# Designing a minibinder against endonuclease NucS

The target is endonuclease NucS from Desulfurococcaceae.

Target sequence: MAPVNEPLILEKPDPAALPDLIRRAIGERNTVIVIGECSVEYEGRSTSRLGKGDRVLMIKQDGSVLVHRPTGYSPVNWQPDTSVIEAWINERGELSILAVRSKPREVLNISFSRVDSVIIARLRDDAEFTMYLDEAEMKRVLVGNPELIEPGFRVVEDEKRLGSGQADIYGVDKEGRPVIVELKRITASRDAVLQLYGYVKAYEATYGKRPRGILIAPSFSPSAIETLLRLQLEYRQVDLRELYRLAVEKGLRRSLLEYGRRPGERERGTGEKTRHE

Starting binder: MVYIDADFYEADARRPAKSRRVEVDRPVTAEEALAYFPEEAGDRDWDLYPAPMLHKLPDGTLVHGVVAMFISDDGRIIKIKLYSDDPDVFAR

Predicted complex (target, then binder):
């Protein structure tokens, strides 16, 4: 068995050997790269066709499929969360690759008239990708998508003055109860909880009724959770990677890896169809 | 002899939950092939995506066949390969 990160590289391979090799590599969750001349057919909500040209096909270890032309930043065809990938030799003796995504129904068919190289590698990247949103951007995403706070939540005012500070979001729940929301883009500490509590008490002092208090952060220290429970405050953990992706899709921020418009990602079939800036 | 190799995928799965092989002594089209797997097909509606292929036998020779994907509305997939050691069965 080859060591980790030692790729198998085939130059000008016999196409007849490739279907079994590629299927095995995909089943073993390897990265597969095919360089050559291919045509591409896509069927989904729309239909597209790209004639023969030199391309790089990448099949990632999670099943994502990308087709790149020799120039340009973005892939000409791509499919996240591909359910099934199949490879065979067509009637002309050429390698064909079919990538099927079932929800939404999408079919990507790639036919290689010539295969120059195949690379198969098992890649490991355990590094955590930390978010790029600052707190203001995080707030804008949540204000624009209040369901991420909770179902039925409505924003009344961002940056509401309470006492000597400003709470990040003020709103109402689906029952009309007042809600104070505080945001942190890093692990929330006990100090963040006490800050939220201060806003809750200031609201109560001003309006005569205690609001709900919700602390939103990517994670919470044990002392923060203990303090939240003791003070009868609520919390919601958010995935900063999801918030970042949503910010890019809504045109609030350009991706570090993209320049311009982008399709959706994990919810591609429904999320990509409409781009808002 | 016609061989029907089938892989059965649950919704959102990238690996088959099971695989079956059926041998039939008559020609079988892609449209007919699902009838050999009634329990797995169930009472679902399936869309069919067939393509002609060349299948590699264990001795390395290539024979004509058909690769087909059946996709249900609830996201299940049945992947089928049809081939024969008789070169005339799937030719053209």
């Amino acid at each position: 068995m080859a060591p980790v990160n030692e790729p198998l590289i085939l130059e000008k391979p016999d196409p007849a050997a490739l279907p079994d090799l590629i299927r095995r590599a995909i089943g073993e969750r390897n990265t597969v790269i095919v360089i050559g001349e291919c045509s591409v057919e896509y069927e989904g909500r729309s239909t597209s066709r790209l004639g023969k040209g030199d391309r790089v096909l990448m099949i990632k270890q999670d099943g994502s499929v990308l087709v790149h032309r020799p120039t340009g930043y973005s892939p000409v065809n791509w499919q996240p969360d591909t359910s099934v990938i199949e490879a065979w030799i067509n009637e002309r003796g050429e390698l064909s690759i079919l990538a099927v995504r079932s929800k939404p129904r999408e079919v990507l068919n790639i036919s290689f008239s010539r295969v120059d190289s195949v690379i198969i590698a098992r890649l490991r990247d355990d590094a955590e990708f930390t978010m790029y949103l600052d707190e203001a951007e995080m707030k804008r995403v949540l204000v624009g998508n209040p369901e991420l706070i909770e179902p039925g939540f409505r924003v009344v005012e961002d940056e509401k003055r309470l006492g000597s500070g400003q709470a990040d979001i003020y709103g109402v729940d689906k029952e009309g109860r007042p809600v104070i929301v505080e945001l942190k883009r890093i692990t929330a500490s006990r100090d963040a909880v006490l800050q939220l509590y201060g806003y809750v008490k200031a609201y109560e002092a001003t309006y005569g009724k205690r609001p709900r208090g919700i602390l939103i952060a990517p994670s919470f220290s044990p002392s923060a959770i203990e303090t939240l429970l003791r003070l009868q405050l609520e919390y919601r953990q958010v995935d900063l990677r999801e918030l970042y992706r949503l910010a890019v899709e809504k045109g609030l921020r350009r991706s570090l890896l993209e320049y311009g418009r982008r399709p959706g990602e994990r919810e591609r079939g429904t999320g990509e169809k409409t781009r808002h800036e | 002899m016609v061989y029907i190799d089938a892989d059965f995928y649950e919704a959102d799965a990238r690996r088959p939950a099971k695989s079956r092989r059926v041998e039939v002594d008559r020609p079988v089209t892609a449209e007919e092939a699902l009838a050999y797997f009634p329990e797995e097909a169930g009472d679902r509606d399936w869309d069919l995506y067939p393509a002609p292929m060349l299948h590699k036998l264990p001795d390395g020779t290539l024979v004509h066949g058909v690769v087909a994907m059946f996709i249900s509305d609830d996201g299940r997939i049945i992947k089928i390969k049809l081939y024969s050691d008789d070169p005339d069965v799937f030719a053209r």

All structures and binding effects here are computed rather than measured, and may be mistaken.

## The W88 region and the binder loop

Q: In round 1, what does A51I/L54A do to the starting design, the first template?

A: Predicted binding is reduced, so the template stays. Binder A51 originally rests against target W88, while binder L54 lies against target I89 and shares a backbone hydrogen bond with it. The variant cannot be placed reliably, so its contacts offer no explanation.

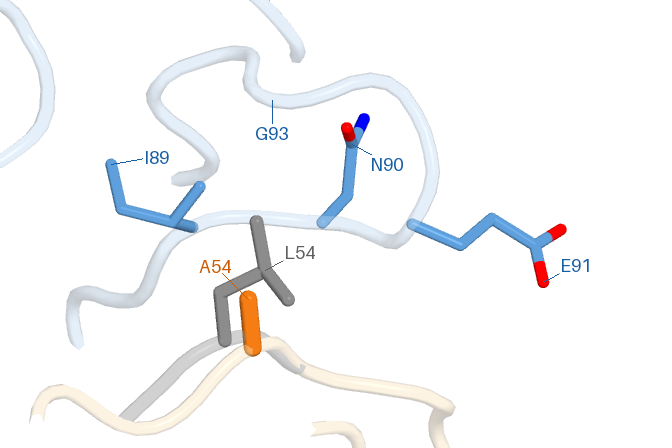
L54A is shown near target I89, N90 and E91, with the old side chain gray, the new one orange and target residues blue. In every panel, a dashed line is a polar contact in that particular model; the text follows the consensus of the predictions, so the two can differ.

Q: How does R14A/A51Y fare in round 2?

A: It is predicted to strengthen binding greatly and becomes the template. Binder Y51 reaches target L98 as well as W88. Binder A14 touches target T82, giving up arginine's hydrogen bonds to the target backbone at Q61 and D62 but escaping the like charge of target R29. Broader hydrophobic contact and less repulsion may both contribute.

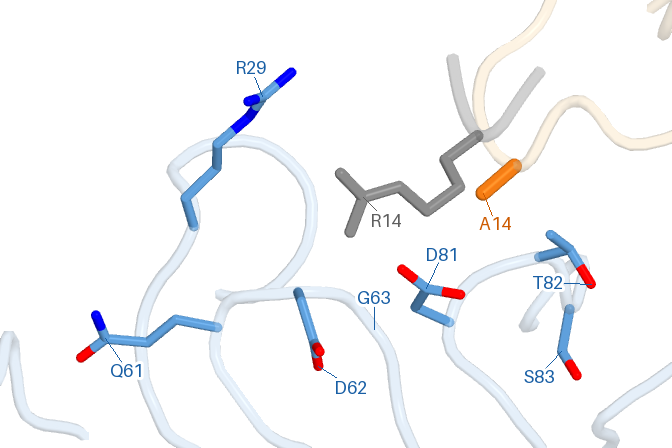
R14A is shown near target R29, Q61, D62 and T82.

Q: What follows from L54K/K81H in round 3?

A: The calculation strongly disfavors it. The swaps put a charge where leucine met target I89 and remove a lysine that formed a salt bridge with target E86. Either could matter, but the variant's position is too uncertain to tell.

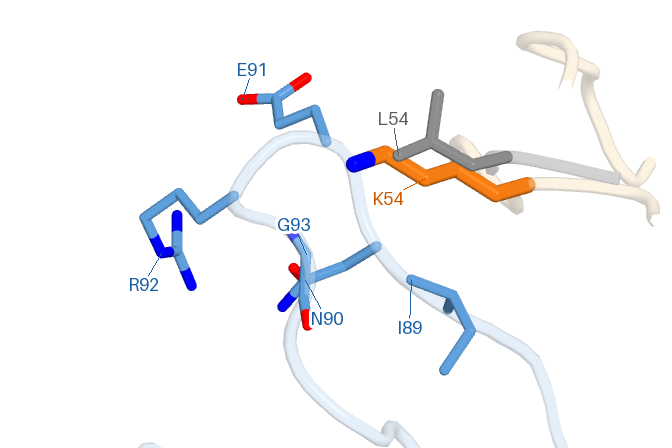
L54K is overlaid on the earlier design's pose, near target I89, N90 and E91.

Q: Round 4 tries Y9F/R15G. What happens?

A: Predicted binding is sharply reduced. In the template, binder Y9 touches target V84, and binder R15 hydrogen-bonds to the backbone of target G27. Neither replacement keeps a consistent contact, and binder A14 leaves target T82. Glycine's flexibility or the missing tyrosine hydroxyl may unsettle this region.

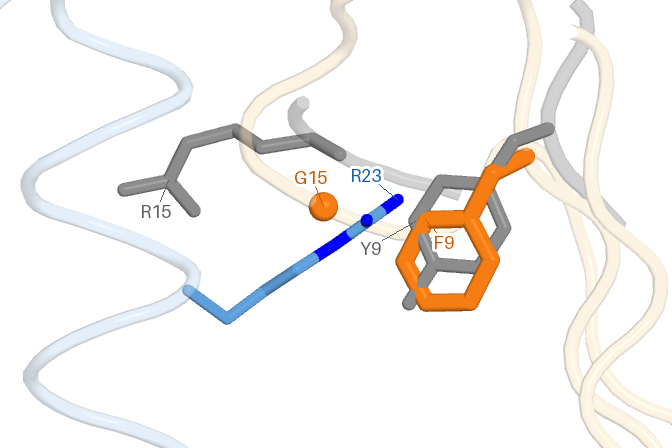
R15G and Y9F are shown with target R23, with the old binder overlaid on the new pose.

## Around target E86, R105 and R29

Q: What is the effect of V67A/K81N in round 5?

A: The pair is predicted to destabilize the complex greatly. Binder V67 meets target W88 and binder K81 pairs with target E86, whereas neither shorter replacement stays in touch. These losses apparently outweigh any relief from removing a positive charge near target R23.

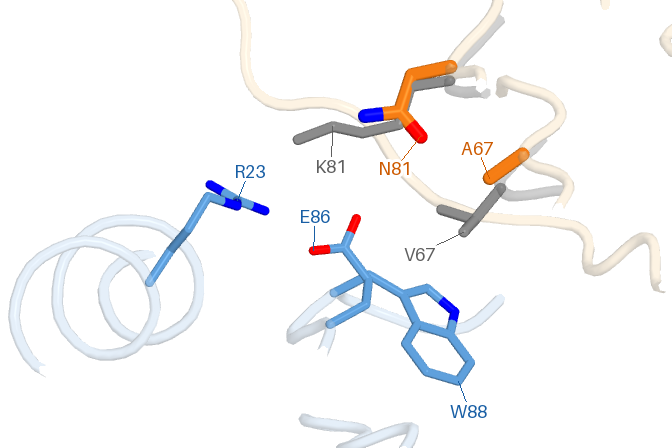
K81N and V67A are shown with target R23, E86 and W88.

Q: Where does Y49S/I71R lead in round 6?

A: It is expected to reduce affinity substantially. Binder Y49 lies against target V107, but serine only grazes target R105. Binder R71 still meets target V100 while bringing its positive charge close to R105. Lost packing and added repulsion are both plausible causes.

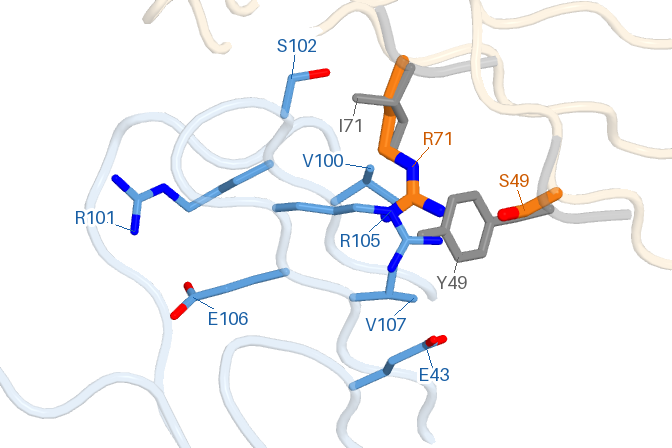
I71R and Y49S are shown near target V100, R105 and V107.

Q: What does D12G/A14R/R15D do in round 7?

A: Predicted binding is improved, and all three swaps enter the template. Binder D15 turns a like-charge encounter with target R29 into a salt bridge. The restored binder R14 again hydrogen-bonds to the target backbone at Q61 and D62, while binder position 12 remains peripheral. Aspartate may make R14 easier to accommodate near R29, though no swap is tested alone.

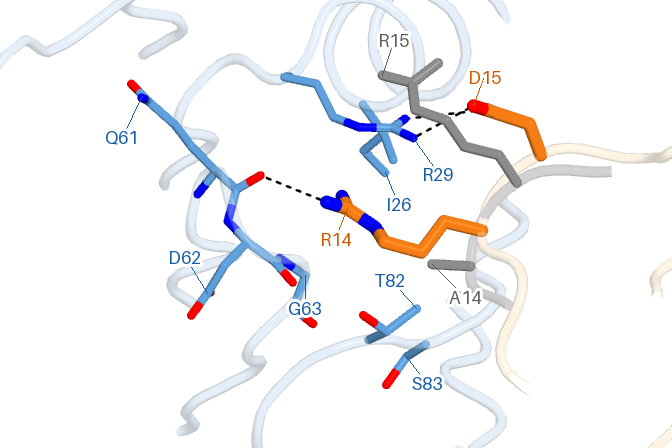
A14R and R15D are shown with target R29, Q61 and D62.

## The hydrophobic face of the target's sheet

Q: How does round 8, G12A/M69Y/I71L, compare with the template?

A: It is heavily disfavored by the calculation. Binder Y69 keeps methionine's contacts with target E86, L98 and V100 but loses V84, while binder L71 still meets target V100 and R105. Binder A12 settles against target T82, and binder R14 loses its hydrogen bond to target Q61. These scattered changes do not clearly explain so large an effect.

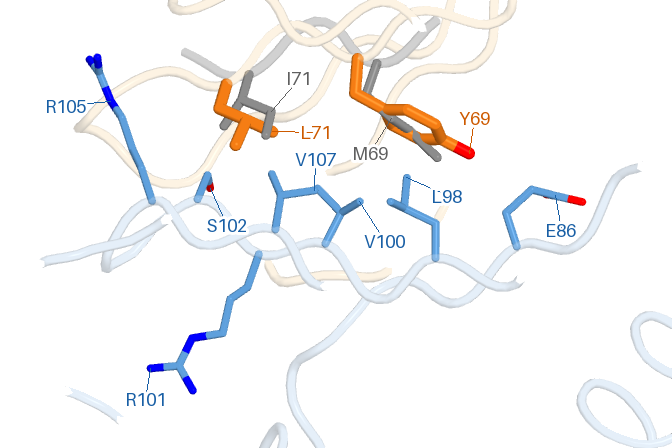
I71L and M69Y are shown near target E86, L98, V100 and R105.

Q: What comes of D15R/Y51F/V67L in round 9?

A: These swaps are predicted to weaken binding. Binder F51 and L67 both stay on target W88, adding target N109 and E86 respectively. Binder R15, however, replaces the salt bridge to target R29 with like charges. That reversal is a likely cost, although losing the hydroxyl of binder Y51 could also count.

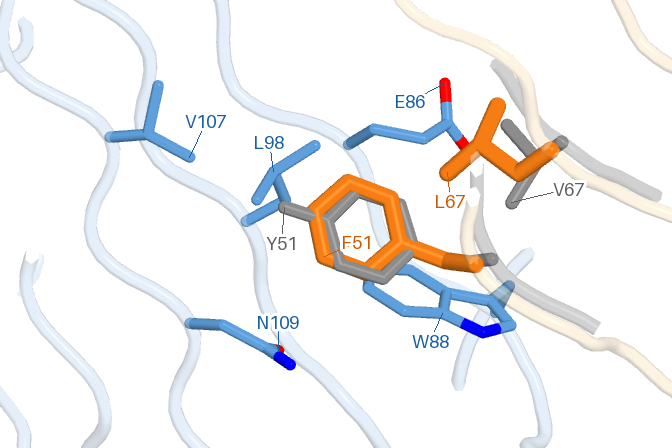
Y51F and V67L are shown with target E86, W88, L98 and N109.

Q: Round 10 brings P52G/V67L/I71F. With what result?

A: Predicted binding is essentially unchanged, and the template is retained. Binder G52 loses proline's contact with target E91, binder L67 adds target E86, and binder F71 reaches target V107 as binder Y49 leaves it. Gains and losses may cancel.

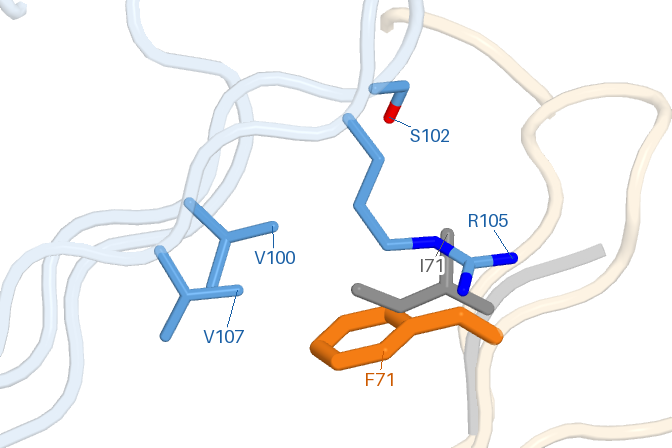
I71F is shown with target V100, R105 and V107.

## The target strand from E86 to N90, and the R105 side

Q: What happens with M53N/K79M in round 11?

A: The pair is expected to enhance affinity and is carried forward. Binder N53 touches target W88 as methionine did. Binder M79 stays against target E86 without lysine's salt bridge, and binder Y49 gains a hydrogen bond to target E43. The contacts give no clear cause, but binder K81 also pairs with E86, so a second lysine may be dispensable.

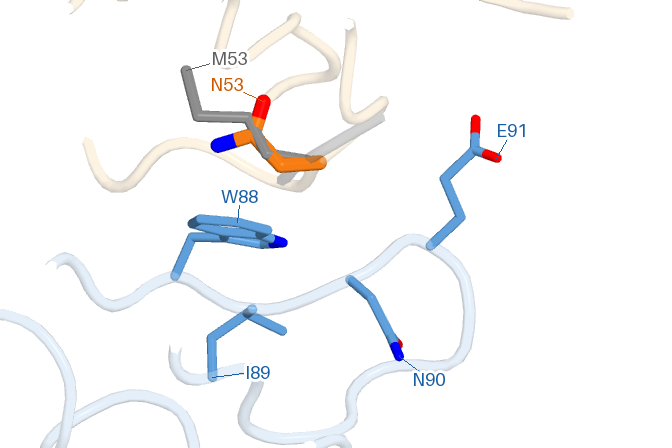
M53N is shown beside target W88, I89, N90 and E91.

Q: How does Y51V/N53Q perform in round 12?

A: A large reduction in binding is predicted. Both binder positions still touch target W88, but V51 does not reach target L98, and binder Y49 loses its hold on target E43. Together with round 2, this suggests that tyrosine's reach is useful, though glutamine may share the blame.

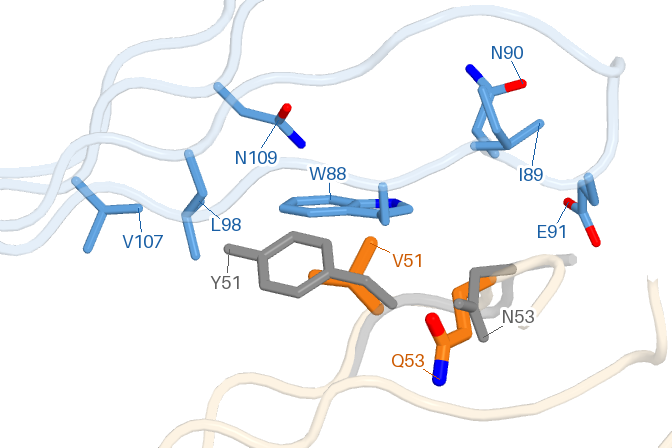
N53Q and Y51V are shown near target W88 and L98.

Q: What does P52N/M79E change in round 13?

A: It is predicted to destabilize the complex. Binder N52 keeps proline's contact with target E91 and adds a hydrogen bond. Binder E79 sets a negative charge against target E86, where methionine was neutral, and that repulsion may outweigh the new bond.

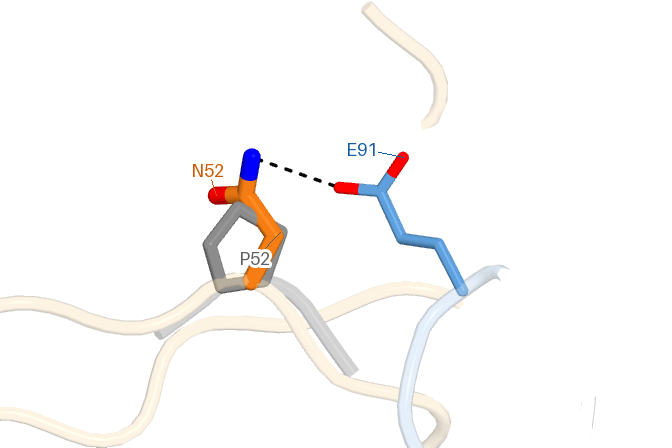
P52N is shown with target E91.

Q: In round 14, what is the outcome of L54S/I71A?

A: The calculation disfavors it. Binder S54 keeps the backbone pairing with target I89 and adds a hydrogen bond to target N90, but loses leucine's packing against I89. Binder A71 still meets target R105, while binder M69 leaves target L98. The smaller side chains probably bury less nonpolar surface.

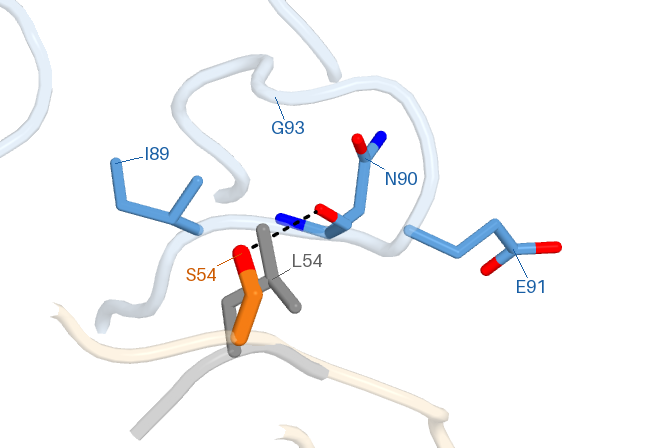
L54S is shown near target I89 and N90.

Q: How does Y49E/M79R fare in round 15?

A: It is predicted to weaken binding greatly. Binder E49 forms a salt bridge with target R105, but loses tyrosine's contact with target V107 and faces the like charge of target E43, formerly a hydrogen-bond partner. Binder R79 pairs with target E86 yet sits near target R23. Each new attraction seems to bring a repulsion with it.

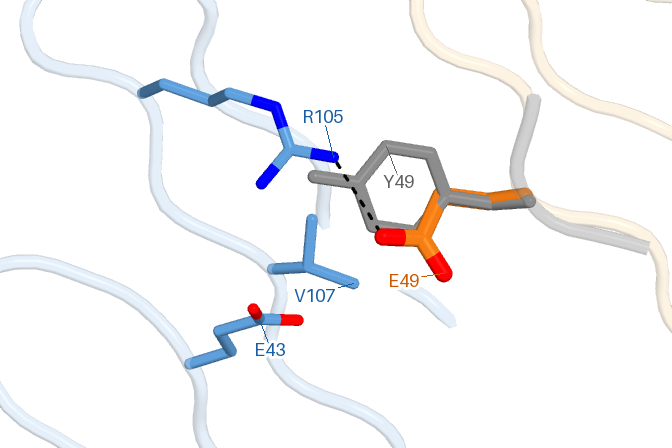
Y49E is shown with target E43, R105 and V107.

## The whole interface

The best design is the template from round 11. It differs from the start by D12G/R15D/A51Y/M53N/K79M, its interface is modelled with confidence, and its predicted binding is greatly improved.

Final binder: MVYIDADFYEAGARDPAKSRRVEVDRPVTAEEALAYFPEEAGDRDWDLYPYPNLHKLPDGTLVHGVVAMFISDDGRIIMIKLYSDDPDVFAR

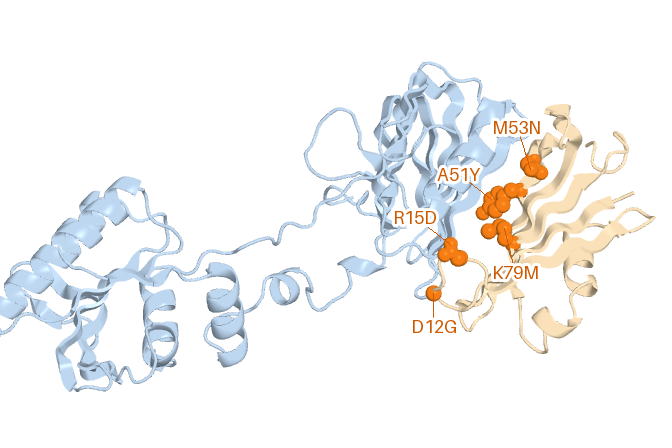
The final complex is shown with the target pale blue, the binder pale orange and side chains that differ from the start as orange spheres.

Because swaps always come in groups, the preferences at single positions are inferences. On the target's sheet, the predictions favor aromatic and nonpolar coverage: binder Y51 across target W88 and L98, binder L54 against target I89, and binder Y49 spanning target E43 and V107. Binder Y9, V67, M69 and I77 complete the coverage of target V84, W88 and V100, with a bulky nonpolar residue at binder position 71 beside target R105.

Around this face, the predictions favor selective charge pairing: binder D15 with target R29, binder D47 with target R105, and binder K81 with target E86. Binder R14 holds the target backbone at Q61 and D62, and neutral methionine suits binder position 79.

They disfavor designs that shrink binder Y49, Y51, L54 or V67, or that add a charge beside a like charge on the target, even when it also makes a salt bridge.